# Designing a minibinder against L-2-amino-thiazoline-4-carboxylic acid hydrolase

Target, bacterial L-2-amino-thiazoline-4-carboxylic acid hydrolase: MGLEQKFKMLQMIYAGALTDFVLRMGKEGILEKVTLEKREEQMLNGKIRAAQFGIEKPEGVFLVLSDLFGCADWTVERNDEGIKAQATKCMLCAMAKKTGAQSPCNIFCLDPMEGMMRGLNPDIEFDVRETLWSGQKCTVNVTKKEPVNIRNLSNANLYY

Starting binder: NDEEKEELLEELLEKAEEAVFSDDEDDYKEYFKKLKEFLKAILDDDDEEYKILLSFFQEYISDIIEKMYKAPQ

The two are predicted to dock like this:
Amino acid sequence: MGLEQKFKMLQMIYAGALTDFVLRMGKEGILEKVTLEKREEQMLNGKIRAAQFGIEKPEGVFLVLSDLFGCADWTVERNDEGIKAQATKCMLCAMAKKTGAQSPCNIFCLDPMEGMMRGLNPDIEFDVRETLWSGQKCTVNVTKKEPVNIRNLSNANLYY
Amino acid sequence: NDEEKEELLEELLEKAEEAVFSDDEDDYKEYFKKLKEFLKAILDDDDEEYKILLSFFQEYISDIIEKMYKAPQ
């Protein structure tokens, strides 16, 4: 058995195991609670996680994870406003839906990716426009949040 | 032989993915047919890591696909 085949098997086993976790947490009525608790950890640890995966650019949050875990077919476009990521298939979502689980999207996909994205740049908007759970595809827009320009206001006011 | 086993494994992985994304009962049946063919081909394989991985694959992937068949009518 070649290394590439073992890797593919592990990717599929991983998606199946995550589905089983979602099913069991849902049956126990704790999925939402655990999701919220993990989101806090994911936001705190996002910079470290991105570094561990060798992710230096925002595009890598979607593309490196896609290559590693193999669940979804993420593609990324860059434009003047930021990046737009899309996925049209997701093994985790498909398994969870068909087994009657609750949504795995926040706990195992979107929140971890948001955490790493904010770890790379804390001044971003992570806007989930659509997911395969309730729609036709996953679509995430990541744009730089435009803060009030305090320095420009300060210059105008301070140097009258 | 080893080449035959590798081809059967590749087919099994393809059928597993097809079954996961399919609503067609025939695709689920094809997965289990390929699983049976593959299990027969590796019956006396002495690779322990391989047997462990296959055991987890059956536990999670085969079990998921079986649940998809047994969804309430």

All structures and binding effects here were computed, not measured.

## Trial 1: E10F and F57Y

In our computational screen, E10F with F57Y was predicted to weaken binding greatly. The binder's Phe10 reached target Glu4, Gln5 and Lys8, where glutamate had only grazed Gln5. However, Tyr57 kept only target Met9, losing Met12 and Ile13. A hydroxyl may suit that greasy patch poorly, though neither change was tested alone.

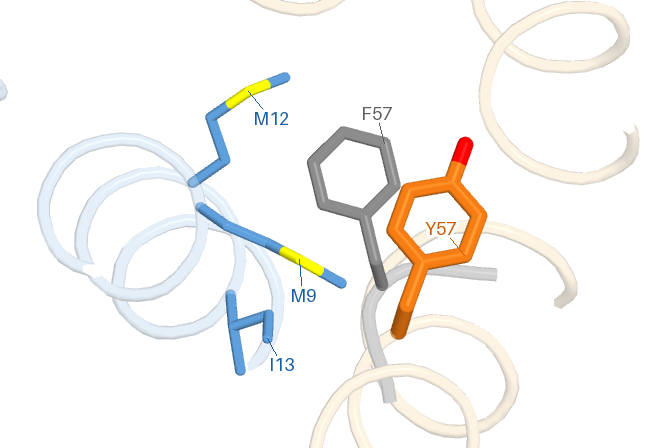
F57Y beside target Met9, Met12 and Ile13, with the old side chain gray, the new one orange and target residues blue. These views use one predicted model apiece and draw its polar contacts as dashes; the text follows the consensus of the predictions, so the two can differ.

## Trial 2: L9V and E10Q

Assuming the binder acquired L9V and E10Q, the complex was expected to be about as stable as before. The shorter Val9 kept target Met1 and Gln5 but lost Met9, while Gln10, like glutamate, hardly reached the target. Neither change was kept.

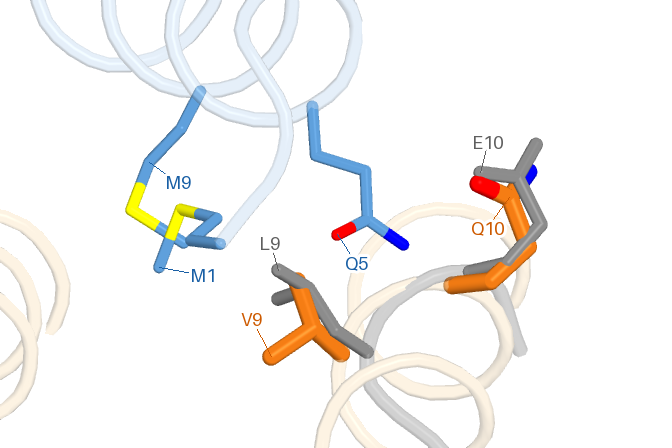
L9V and E10Q near target Met1, Gln5 and Met9.

## Trial 3: E10D, A16E and F21Y

The predicted outcome of E10D, A16E and F21Y was a much less stable complex. Binder Asp10 hydrogen-bonded to target Gln5, and Tyr21 traded a backbone hydrogen bond to target Lys98 for bonds to the backbone of Cys90 and Met91. Glu16 set a charge against the target's hydrophobic Met12, possibly costing more than the new bonds repaid. The starting design remained the current lead.

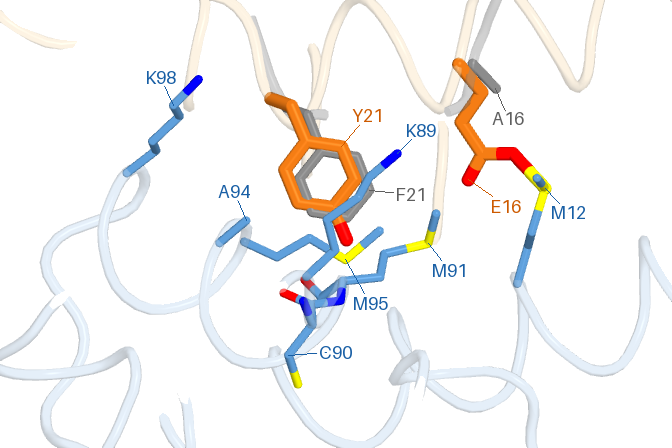
F21Y and A16E with target Met12, Cys90, Met91 and Lys98.

## Trial 4: F57W

Carrying F57W, the binder was predicted to bind more strongly than the current lead. Trp57 lay against the same target residues as phenylalanine: Met9, Met12 and Ile13. Its larger ring probably covered them more fully, although binder Ala16 lost contact with Met12. F57W was carried forward.

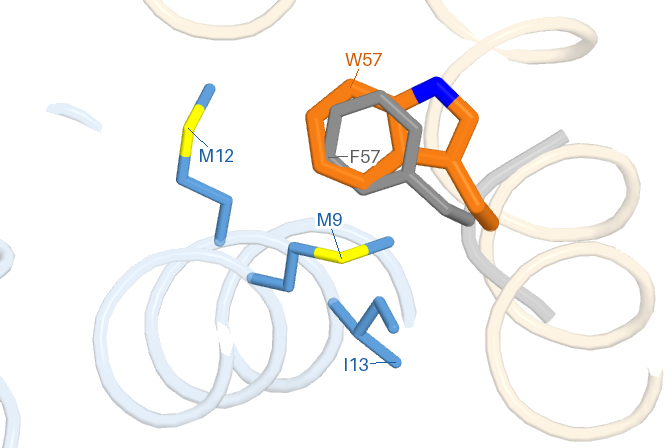
F57W against target Met9, Met12 and Ile13.

## Trial 5: E17R and S22D

In our screen, E17R with S22D was predicted to leave binding about unchanged. Binder Arg17 gave up a salt bridge to target Lys8, kept Met91 and added Met12, while Asp22 lost a backbone hydrogen bond to target Lys98. Binder Glu10 now paired with Lys8, perhaps compensating. The current lead stood.

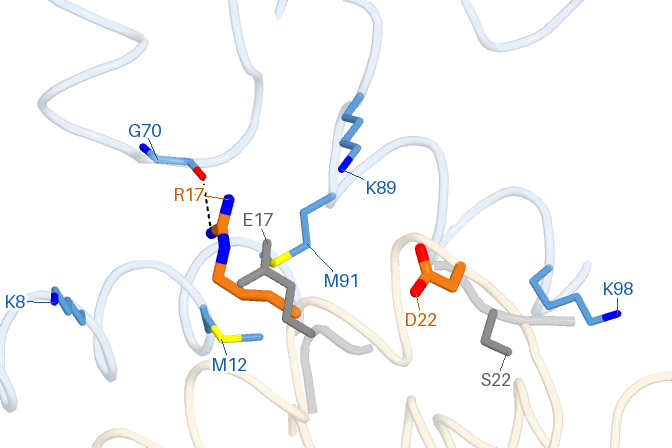
E17R and S22D with target Lys8, Met12, Met91 and Lys98.

## Trial 6: E6K and Y50L

Once the binder acquired E6K and Y50L, the modelled complex was more stable. Lys6 preserved the backbone hydrogen bond to target Gln5 and added contact with Met1. Leu50 touched target Met9 as well as tyrosine's partner, Met1. Binder Phe38 and Leu54 also joined this methionine patch, and Asp47 formed a salt bridge with target Lys6. Closer hydrophobic packing may explain the gain, and both changes were kept.

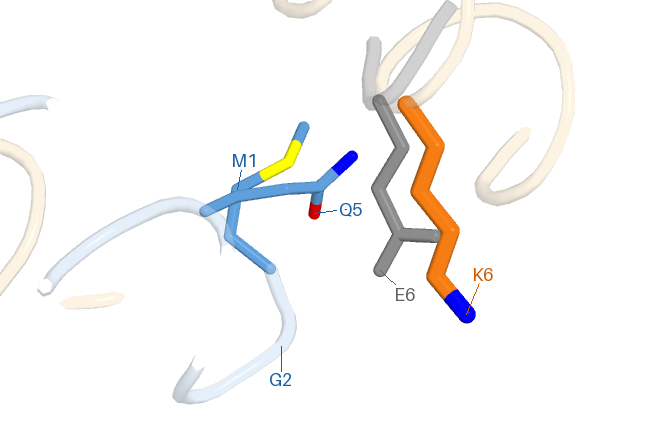
E6K near target Met1, Gly2 and Gln5.

## Trial 7: V20F and D47L

The computed outcome of V20F with D47L was strong destabilization. Binder Phe20 added target Met12 to its Met91 and Met95 contacts but lost the backbone hydrogen bond to Lys98. Leu47 could not maintain the salt bridge to target Lys6. Either loss could have mattered, and the pair was dropped.

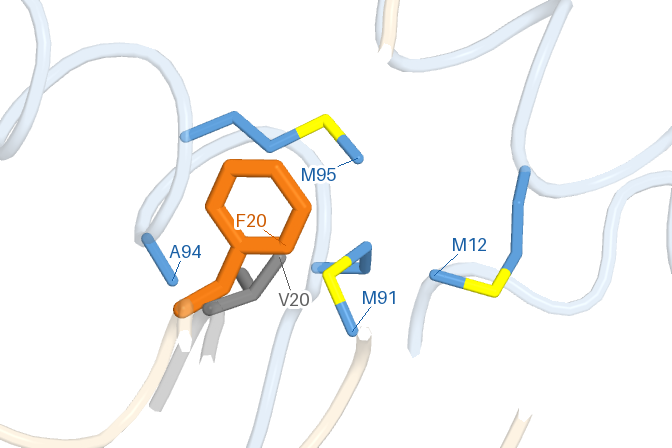
V20F among target Met12, Met91, Ala94 and Met95.

## Trial 8: L13A

Carrying L13A, the binder was predicted to be weaker than the current lead. Leu13 had rested on target Lys8 and Met9, whereas alanine only brushed Lys8 and Met12. Binder Lys6 and Phe38 also let go of target Met1, suggesting that leucine helped seat this end of the interface. Leu13 stayed.

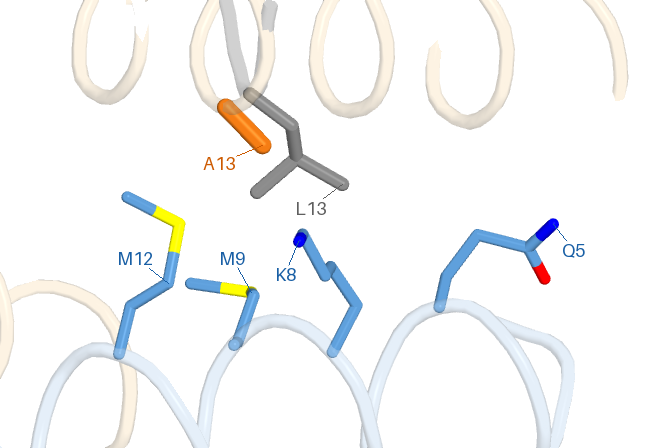
L13A beside target Lys8, Met9 and Met12.

## Trial 9: K6S, I61V and I64N

In our screen, K6S, I61V and I64N together were predicted to strengthen binding. Binder Ser6 left target Met1 but added a hydrogen bond to Gln5, and Val61 retained target Met12 and Ile13. Asn64 exchanged packing on target Gly16, Thr19 and Met95 for a hydrogen bond to the Gly16 backbone and contact with Thr99. This trial could not apportion the credit, and all three entered the current lead.

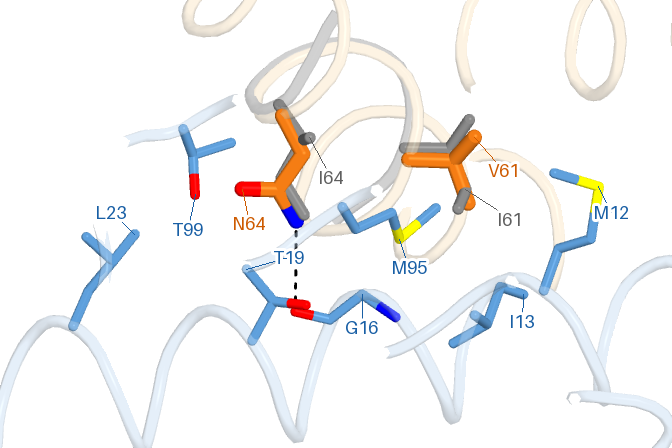
I64N and I61V with target Met12, Ile13, Gly16 and Thr99.

## Trial 10: N64I

Assuming the binder took on N64I, the complex was expected to stay about as stable. The restored isoleucine replaced the hydrogen bond with packing against target Gly16, Thr19, Asp20 and Met95. The previous gain therefore probably owed more to K6S, I61V or both. Asn64 remained.

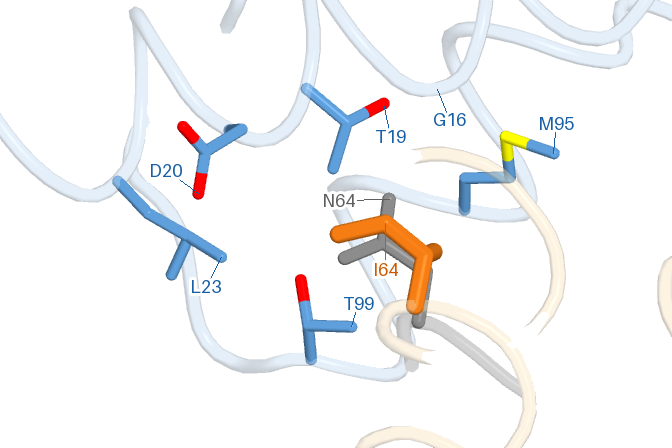
N64I near target Gly16, Thr19, Asp20 and Met95.

## Trial 11: L9I, V20K and L50I

The predicted outcome of L9I, V20K and L50I was a far less stable complex. The binder could not be placed reliably, so no new contacts explained the result. Val20 had nestled among target Met91, Ala94 and Met95, where a charge might be unwelcome, and branching at binder positions 9 and 50 might have disturbed packing on target Met1 and Met9. None was kept.

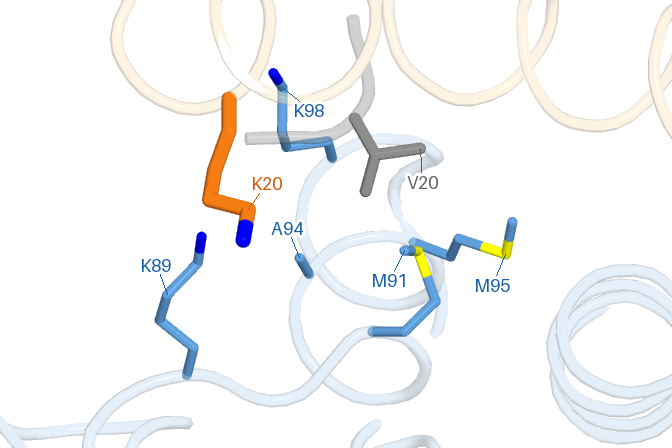
V20K, laid onto the earlier design's pose, with target Met91, Ala94 and Met95.

## Trial 12: L13A, F21W and F56Y

Carrying L13A, F21W and F56Y, the binder was modelled as far weaker than the current lead. Trp21 and Tyr56 kept their predecessors' partners, but Ala13 made no lasting contact, and binder Ser6 lost its bonds to target Gln5. L13A had already hurt alone and probably contributed, while the contacts left the aromatic changes' share unclear. All were discarded.

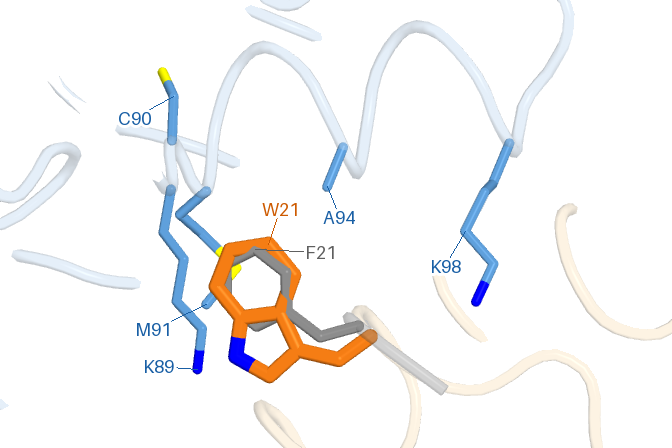
F21W against target Lys89, Cys90, Met91 and Ala94.

## Trial 13: L9W and E10V

In our screen, L9W with E10V was predicted to weaken binding. Binder Trp9 added target Lys8 to leucine's contacts, but Val10 lost the hydrogen bond to target Gln5. Binder Leu13 also left target Met9, so the bulky ring may have displaced its neighbours. The current lead was retained.

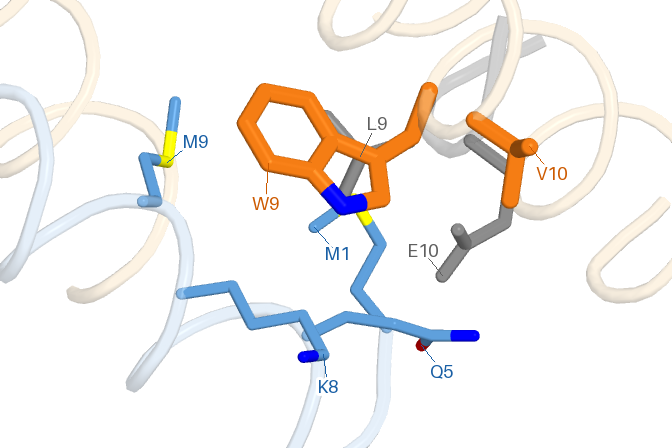
L9W and E10V with target Met1, Gln5, Lys8 and Met9.

## Trial 14: D47W and L53V

Once the binder acquired D47W and L53V, the modelled complex was much less stable. Trp47 forfeited the salt bridge to target Lys6, and the shorter Val53 left that lysine, holding only target Met9. As in trial 7, losing Asp47 accompanied a large drop, though never in isolation. Neither change was adopted.

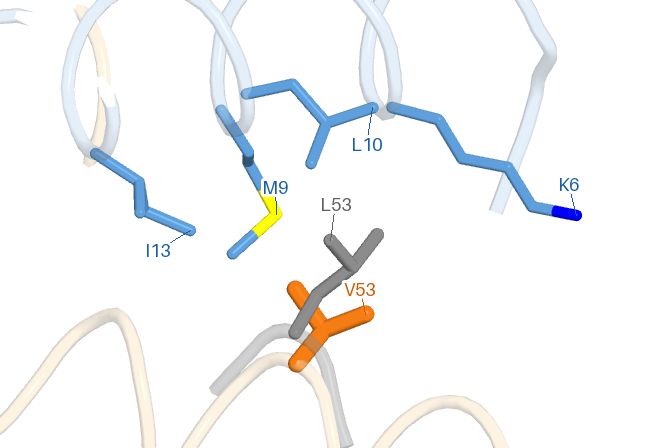
L53V near target Lys6, Met9, Leu10 and Ile13.

## Trial 15: N64L

The computed outcome of N64L was an essentially unchanged stability. Binder Leu64 lost the hydrogen bond but lay against target Gly16, Thr19 and Thr99. As with isoleucine, packing seemed a fair exchange for the polar contact. Asn64 stayed.

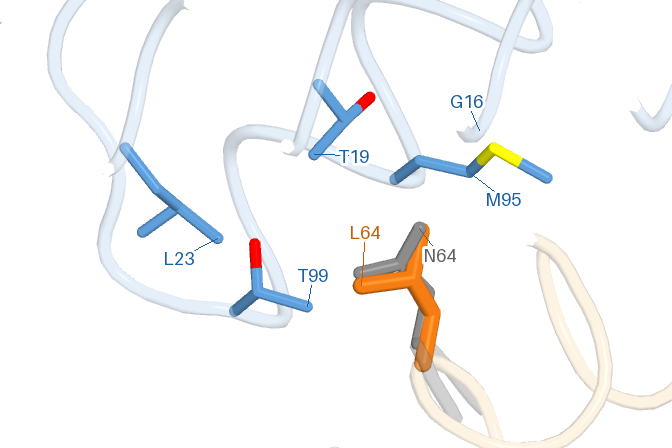
N64L beside target Gly16, Thr19 and Thr99.

## Trial 16: A16G, K67F and M68R

Carrying A16G, K67F and M68R, the binder was predicted to be weaker than the current lead. Its Gly16 scarcely reached target Met12, and Phe67 lost target Thr99. Arg68 merely grazed target Lys98, where methionine had spanned Met95, Lys98 and Thr99. Lost packing and glycine's tendency to loosen helices were both plausible causes, and the changes were dropped.

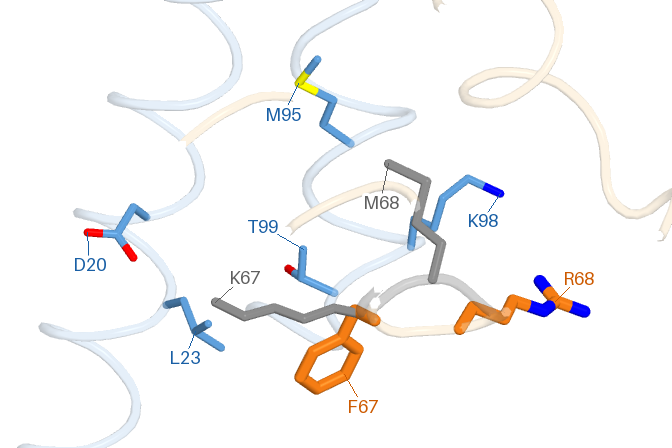
M68R and K67F with target Met95, Lys98 and Thr99.

## Trial 17: A16H and A71E

In our screen, A16H with A71E was predicted to weaken binding. Binder His16 reached target Met91 as well as Met12, while Glu71 lost a faint contact with target Lys98. Binder Glu10 lost its bond to target Gln5 and Leu13 left target Met9, perhaps because histidine nudged their helix. Neither change was kept.

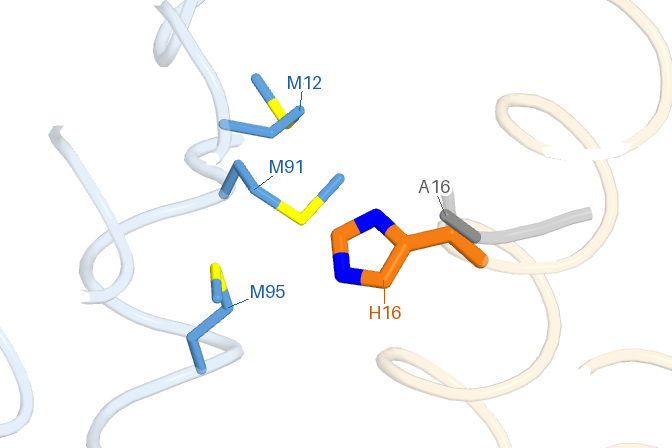
A16H among target Met12, Met91 and Met95.

## What this target wants from a binder

The best design came from trial 9. It carried E6S, Y50L, F57W, I61V and I64N, and was predicted to bind far better than the start, with a confidently modelled interface.

Final binder: NDEEKSELLEELLEKAEEAVFSDDEDDYKEYFKKLKEFLKAILDDDDEELKILLSFWQEYVSDNIEKMYKAPQ

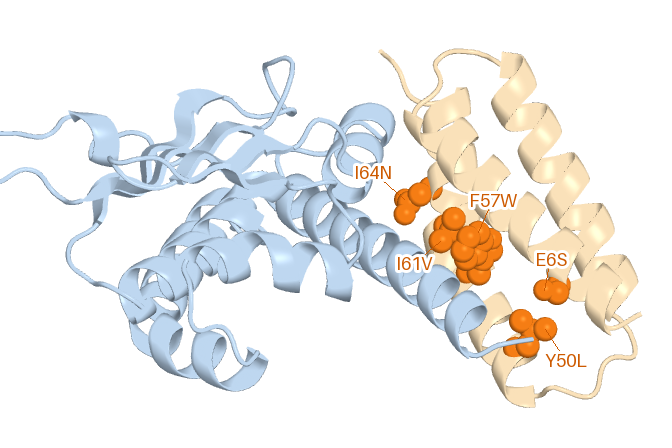
The final complex, with the target pale blue, the binder pale orange and side chains that differ from the start as orange spheres.

The predictions favored hydrophobic cover for the target's methionine-rich surface. The clearest evidence was for a large aromatic, tryptophan, at binder position 57, over target Met9, Met12 and Ile13, and for leucine at 13. Binder Leu50 and Leu53 extended that patch, while Val20, Phe21 and Met68 covered the region around target Met91 and Met95. At the edges, the best design paired binder Asp47 with target Lys6, and binder Ser6 and Glu10 with target Gln5. Binder position 64 accepted asparagine, isoleucine or leucine.

The predictions disfavored trimming binder Leu13 to alanine. Less certainly, because these came with other changes, they argued against tyrosine at 57, charge or bulk at 16 and 20, and replacing Asp47 or Met68.